The target is a carrier domain-containing protein from Fibrisoma.

Target sequence: MTNDFDMTDSMNAPVRRMLREMGVRQEALTNEADLTLDLGLDSLDRIDLLVQLEIRYGIRIVDQEWHRLHTIRQMEYYVAEQIGRKRCLTSSLVKADIETAA

Starting nanobody, numbered sequentially along the chain: QVQLQESGGGSVQAGGSLRLSCVASGSVSSIKVVDWYRQAPGKQRELVAGITARDVAFYGDFVKGRFTISRDNAKNTVYLQMDSLKPEDTAVYYCAASTRGAFEGSADYWGHGTQVTVSS

All the structures and binding effects here come from computation, not measurement.

Is predicted binding lost with V33L and Y59A?

Result: No, it is about preserved, and the parent sequence stays. In the binder's CDR1, V33 only grazes target R25 and D38, and leucine grazes just R25. CDR2 position 59 brushes target E27 as either tyrosine or alanine. Neither side chain seems to contribute much.

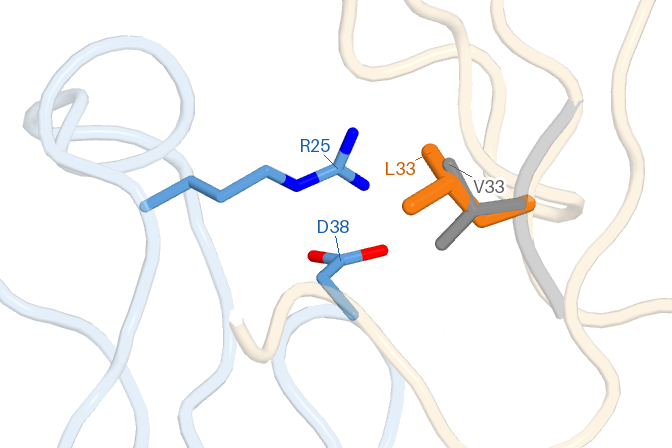
V33L near target R25 and D38, with the old side chain gray, the new one orange and target residues blue. Dashes in these pictures mark polar contacts in a single prediction; the text goes by what most predictions agree on, which may be fewer bonds.

What do T52I and G101L do to predicted affinity?

Result: They lower it sharply, leaving no reliable model of the complex, and both are dropped. The binder's T52, in CDR2, hydrogen-bonds to target D38 through a hydroxyl that isoleucine lacks. G101, in CDR3, lies close to target R25, D38, L39 and G40, where a leucine may not fit. Either edit could be responsible.

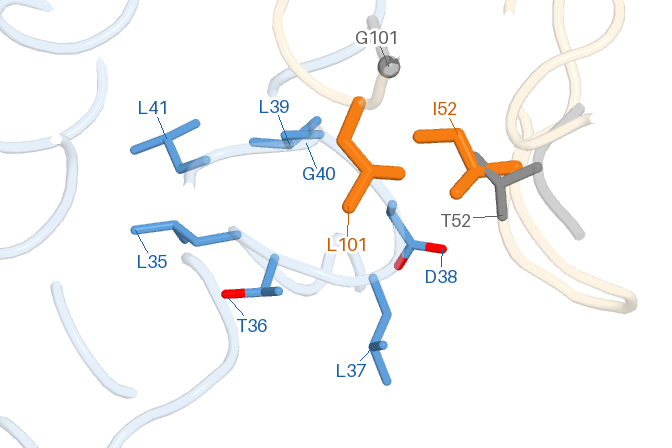
G101L and T52I laid onto the parent's pose, beside target L35 through L41.

Compared with the parent sequence, do Y59H and A107D improve predicted binding?

Result: Yes, it improves, and this variant becomes the parent sequence. The binder's A107, in CDR3, has no lasting contact, whereas aspartate forms a salt bridge with target R25. Position 59 still only brushes target E27. The new charge pair is the likelier explanation, though the edits are not tested separately.

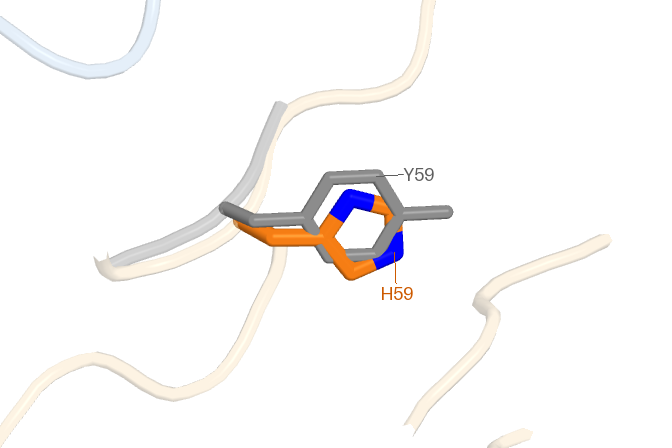
Y59H, with no target residue near enough to be drawn.

How do F58Y and G101V rate as changes to predicted binding?

Result: Very harmful, most likely. No dependable pose emerges, and neither is kept. The binder's F58, in CDR2, rests against target E27 and A28, and tyrosine adds a hydroxyl that needs room there. Valine puts a branched side chain where G101 has none, which may crowd the neighboring target loop.

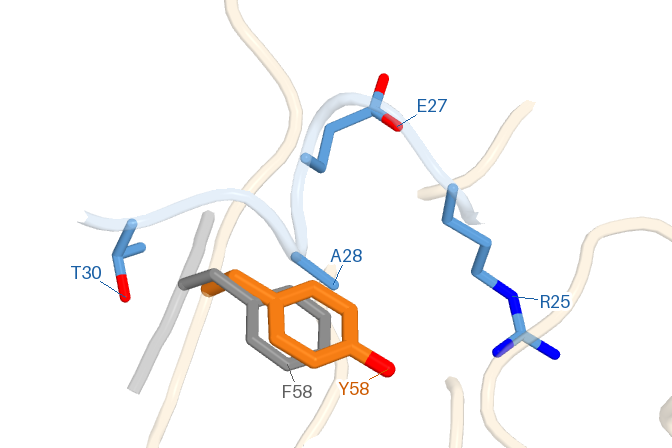
F58Y beside target R25, E27, A28 and T30.

Is binding expected to suffer with R54N and G101D?

Result: Yes, steeply, and the variant is discarded without a credible pose. The binder's R54, in CDR2, lies against target L37 and D38 and forms a salt bridge with the latter. Asparagine is shorter and neutral. Aspartate at binder position 101 adds both bulk and negative charge near that same acidic D38.

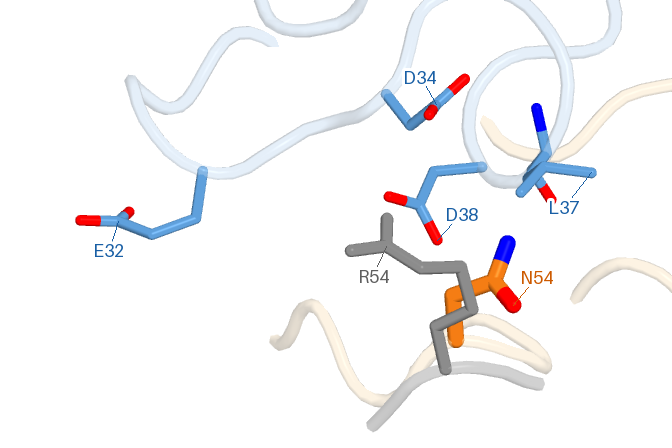
R54N laid onto the parent's pose, near target E32, D34, L37 and D38.

What happens to computed affinity with V56Y and R100G?

Result: It falls a long way, so the parent sequence stands. The binder's V56, in CDR2, touches target D38. Tyrosine keeps that contact, reaches A28 and A33, and hydrogen-bonds to T30 and the A28 backbone, although binder R54 stops packing against D38. In CDR3, R100 only skims target L39 and G40, and glycine skims G40. The contacts do not explain so large a decline, though glycine might loosen the loop.

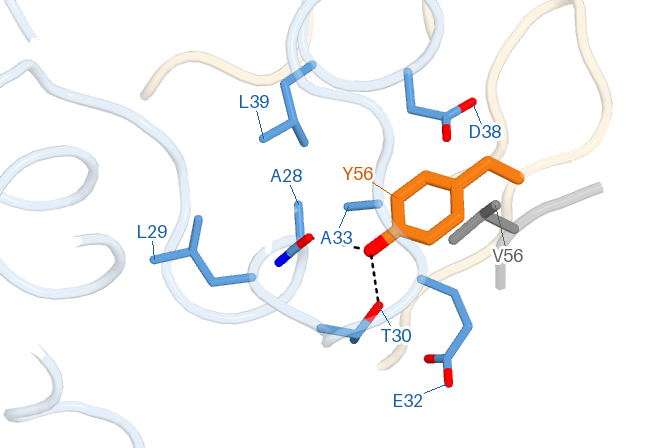
V56Y among target A28, T30, A33, D38 and their neighbors.

Does the variant with D35L and F58L bind better than the parent sequence in the model?

Result: No, predicted binding declines, and the edits are left behind. The binder's D35, in CDR1, forms a salt bridge with target R25, while leucine can only lie against it. L58 still meets target E27 and A28, as phenylalanine does. Taking a polar partner from the arginine is a plausible cost, and losing the ring may add to it.

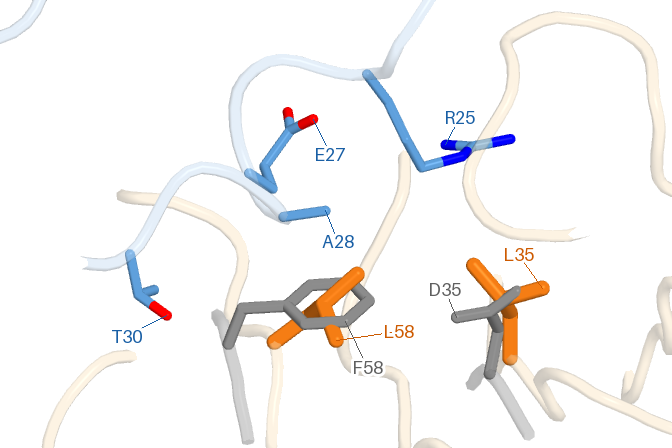
F58L and D35L with target R25, E27, A28 and T30.

How should we rate T52S and G101R for modelled binding?

Result: Strongly harmful, most likely, with no trustworthy pose, and the pair is rejected. Serine retains the hydroxyl that binder T52 offers target D38, so it is a mild change. Arginine is far larger than G101. Every replacement of this glycine has accompanied a large decline, suggesting a need for its small size or backbone flexibility.

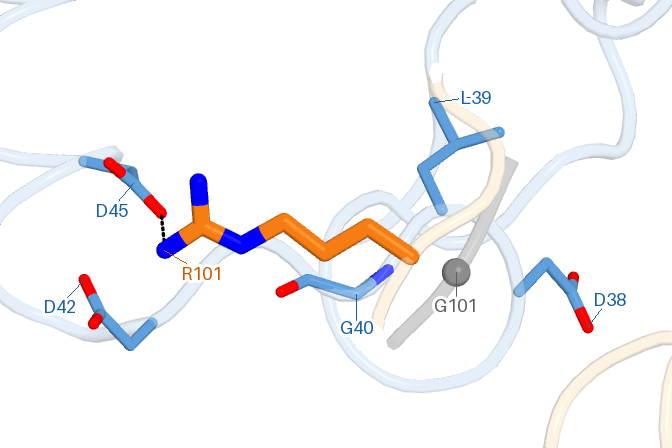
G101R near target D38, L39, G40, D42 and D45.

Do R100E and A102Y cost the binder predicted affinity?

Result: Yes, a great deal. The complex cannot be modelled with confidence, and neither edit stays. The binder's A102, in CDR3, makes backbone hydrogen bonds with target R25 and L39 and nestles against L39. A tyrosine ring could push those backbones apart. R100E reverses a charge beside target L39 and G40, on a surface already rich in acids.

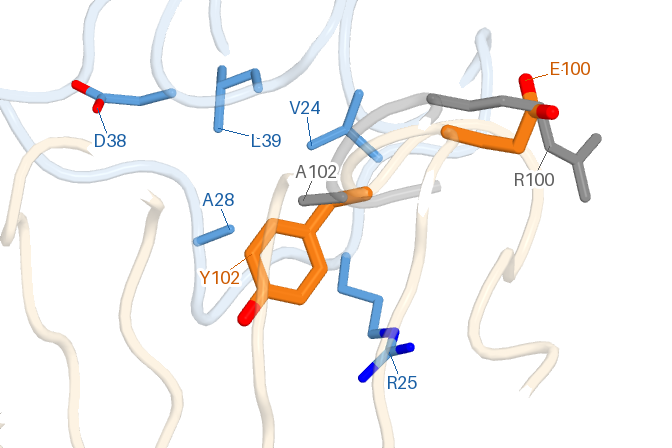
A102Y and R100E with target V24, R25, A28, D38 and L39.

What is the expected effect of F58L and D107Y on affinity?

Result: They lower it greatly, no convincing pose remains, and the parent sequence is unchanged. Tyrosine cannot reproduce the salt bridge from binder D107 to target R25, and leucine removes the ring lying on target E27 and A28. F58L was compatible with a pose when paired with D35L, which casts suspicion on D107Y without isolating it.

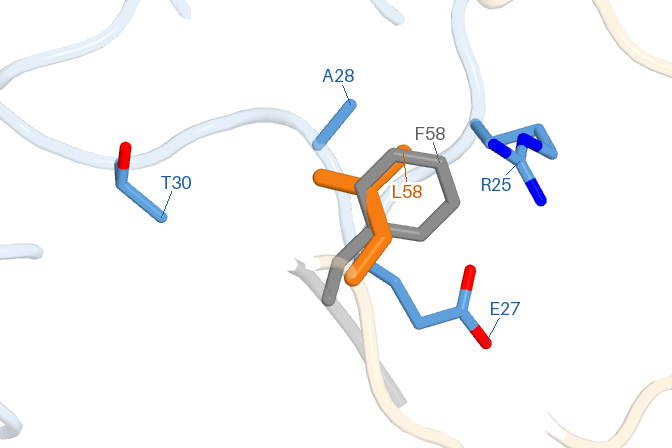
F58L beside target R25, E27, A28 and T30.

Relative to the parent sequence, is predicted binding improved by F58H and H59Y?

Result: Yes, it is improved, and this is the new parent sequence. Histidine at binder position 58 keeps a flat ring against target E27 and A28 and adds a hydrogen bond to R25, which phenylalanine cannot make. H59Y restores the starting residue, still on the fringe of target E27. The contacts point to H58 as the probable contributor.

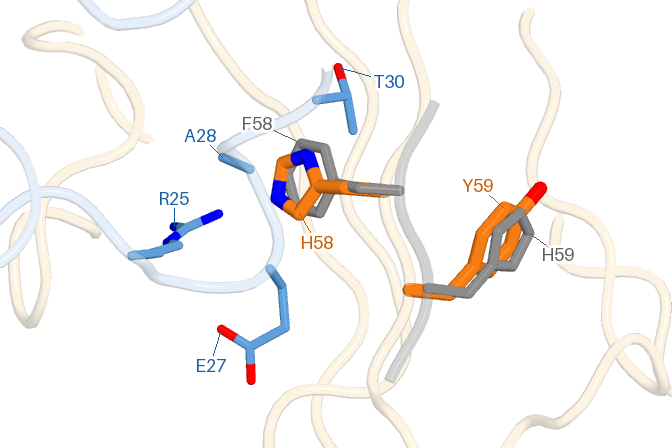
F58H and H59Y near target R25, E27, A28 and T30.

How do Y59K and F103H rate in the binding prediction?

Result: Very harmful, most likely, and neither is adopted. The binder's F103, in CDR3, covers target V24, G40 and L41. Histidine keeps V24 and G40 and hydrogen-bonds to the L39 backbone, but gives up L41. Binder A102 also loses its hydrogen bond and packing with L39, while V56 picks up target E32. K59 remains marginal to target E27. A polar ring probably suits this hydrophobic patch poorly.

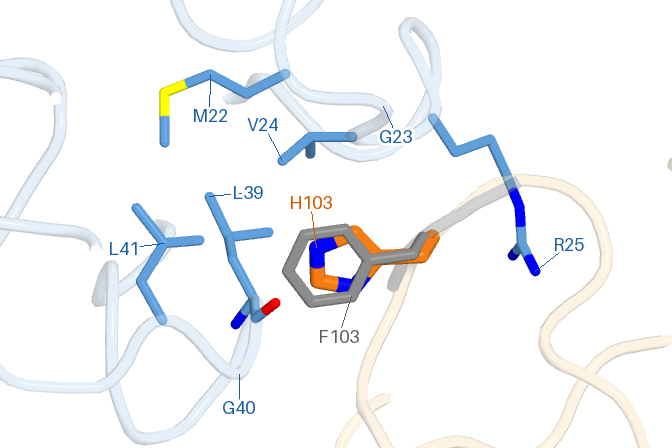
F103H beside target V24, L39, G40, L41 and nearby residues.

Is modelled binding lost with K32H and H58Q?

Result: Yes, it declines severely, with no reliable pose, and both edits are set aside. The binder's K32, in CDR1, has no persistent target contact. H58 both hydrogen-bonds to target R25 and lies on E27 and A28. Glutamine is polar too, but may be too flexible to stand in for the ring. An indirect effect of K32H remains possible.

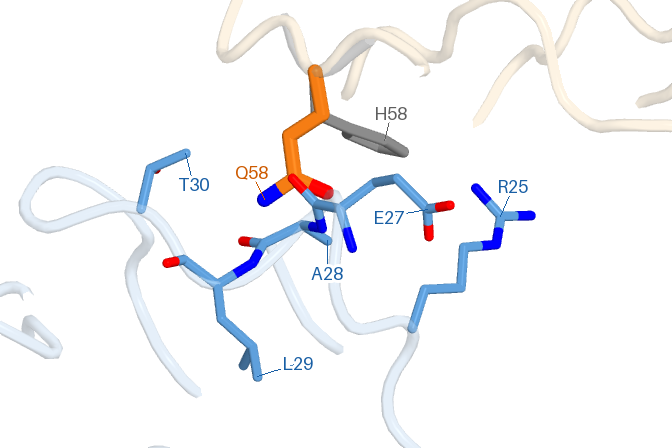
H58Q laid onto the parent's pose, near target R25 and E27 through T30.

What do T52P and R54K do to computed affinity?

Result: They leave it about unchanged, and the parent sequence is retained. Proline at binder position 52 still touches target D38 but cannot hydrogen-bond to it. K54 keeps target L37 but loses arginine's salt bridge and packing with D38 and its hydrogen bond to the E32 backbone. Elsewhere, binder L47 gains contact with target R25, and F103 leaves G40. The contacts do not account for this tolerance, but these polar bonds appear dispensable.

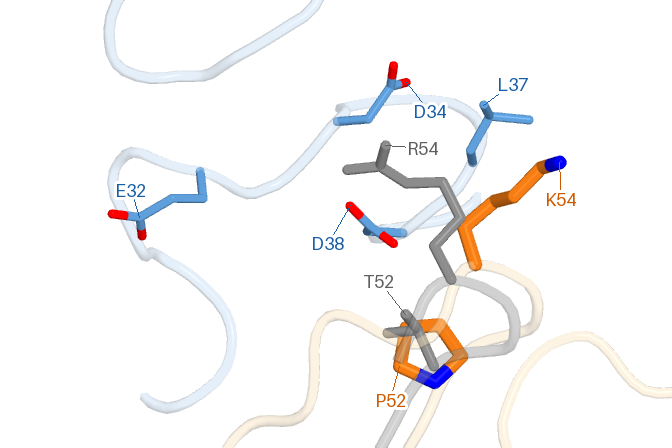
R54K and T52P with target E32, D34, L37 and D38.

Against the parent sequence, do D35S and T52S give better predicted binding?

Result: Yes, and the variant takes over as the parent sequence. Binder S35 trades a salt bridge with target R25 for a hydrogen bond, while S52 keeps threonine's hydrogen bond and packing with target D38. In the binder's framework, Y37 now hydrogen-bonds to R25 and L47 lies against it. R100 gains a salt bridge with target D45, although F103 loses G40. The small serines may let the surfaces settle together, but neither can be credited alone.

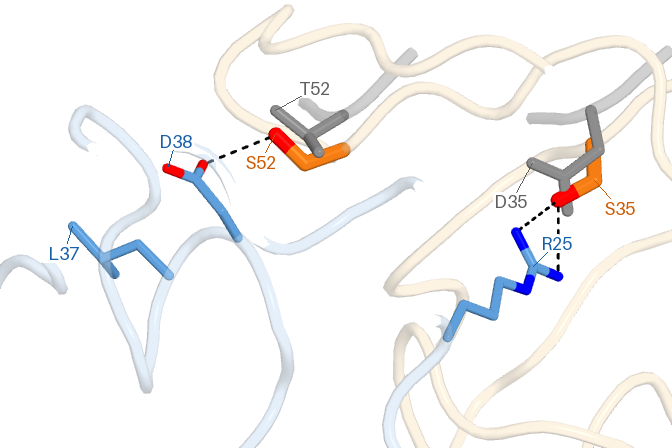
T52S and D35S with target R25, L37 and D38.

How would we rate S52D and A102R for expected binding?

Result: Severely harmful, most likely. No credible pose is found, and the pair is dropped. Aspartate replaces the binder's hydrogen bond to target D38 with a like charge, which should repel. Arginine brings bulk and positive charge to where binder A102 pairs with the backbone of target R25 and L39.

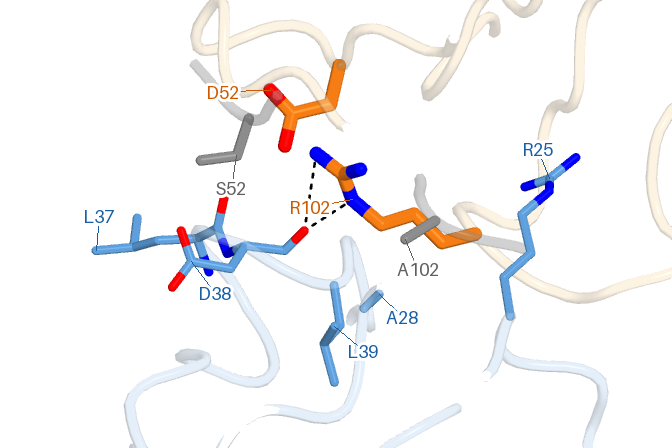
A102R and S52D near target R25, A28, L37, D38 and L39.

Does predicted binding fall with S52T and A102G?

Result: Yes, considerably, so neither is carried forward. Binder T52 engages target D38 just as serine does. G102 keeps the backbone hydrogen bonds to target R25 and L39 but loses alanine's packing against L39. Binder R100 loses its salt bridge with target D45, while R54, V56 and F103 gain contact with target D38, E32 and G40, respectively. Threonine served in earlier parents, so the missing methyl group and a looser CDR3 are the stronger suspects.

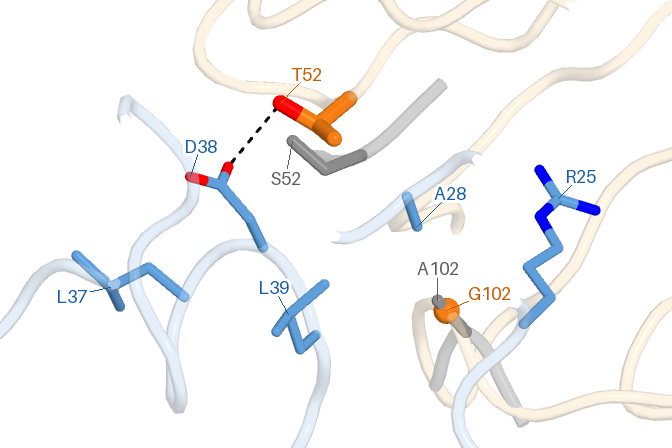
A102G and S52T with target R25, A28, L37, D38 and L39.

Where do A53I and F103L take predicted affinity?

Result: Far lower, and the parent sequence holds. The binder's A53, in CDR2, has no stable contact, and isoleucine merely brushes target L37. F103 spans target G23, V24 and L41, whereas leucine reaches only V24. The salt bridge from binder R100 to target D45 also disappears. Hydrophobicity alone seems insufficient at position 103 without the ring's reach.

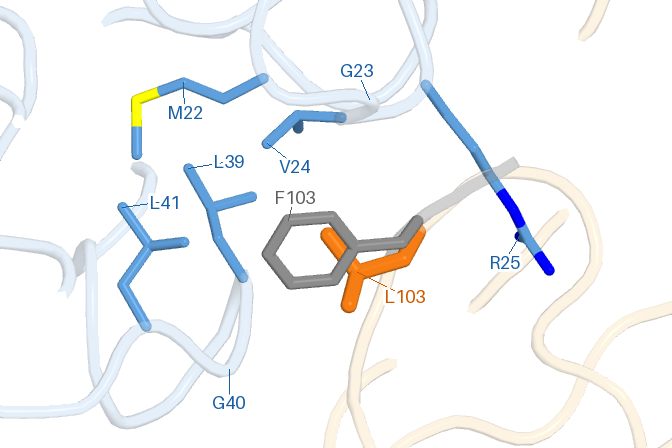
F103L beside target G23, V24, L41 and nearby residues.

Do H58Y and A102R improve on the parent sequence's computed binding?

Result: No, it declines heavily, without a dependable pose, and both are rejected. Tyrosine is longer than binder H58 and may not fit against target E27 and A28 while reaching R25. Arginine again occupies the close approach of binder A102 to target L39. Each edit has appeared in another variant with no reliable pose, so the cause stays unresolved.

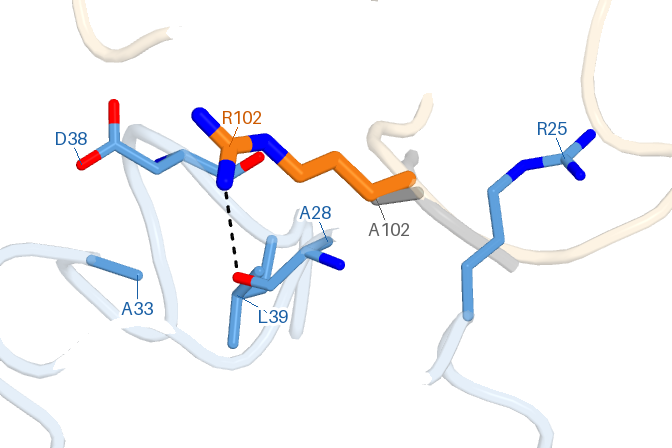
A102R near target R25, A28, A33, D38 and L39.

The best design overall carries D35S, T52S, F58H and A107D, with Y59 back as it began. It has a confidently modelled interface and is predicted to bind far better than the starting nanobody.

Final sequence: QVQLQESGGGSVQAGGSLRLSCVASGSVSSIKVVSWYRQAPGKQRELVAGISARDVAHYGDFVKGRFTISRDNAKNTVYLQMDSLKPEDTAVYYCAASTRGAFEGSDDYWGHGTQVTVSS

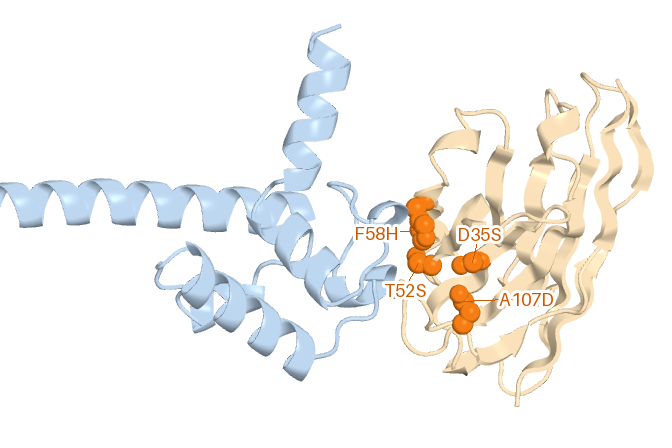
The whole final complex, with the target pale blue, the binder pale orange and side chains that differ from the start as orange spheres.

What does this target want from a binder? The predictions favor surrounding target R25 with polar partners: hydrogen bonds from binder S35, Y37 and H58, and a salt bridge from D107, supported by packing from L47 and E104. A compact ring at binder position 58 also covers target E27 and A28.

In CDR3, they favor glycine at 101, alanine at 102 and phenylalanine at 103. The backbones of A102 and E104 pair with the target at R25, L39 and G23, while F103 covers V24 and L41 and R100 reaches D45. In CDR2, they favor a small, uncharged residue at 52 facing target D38 and a long basic one at 54 along L37, with some latitude in the exact bonds. Binder positions 33 and 59 seem to matter little.

Since every variant pairs two edits, the cautions are inferences. The predictions argue against any side chain at binder position 101, a larger or smaller one at 102, and a smaller or more polar one at 103. They also disfavor new acids near target D38 and replacing the polar partners of target R25 with hydrophobic residues.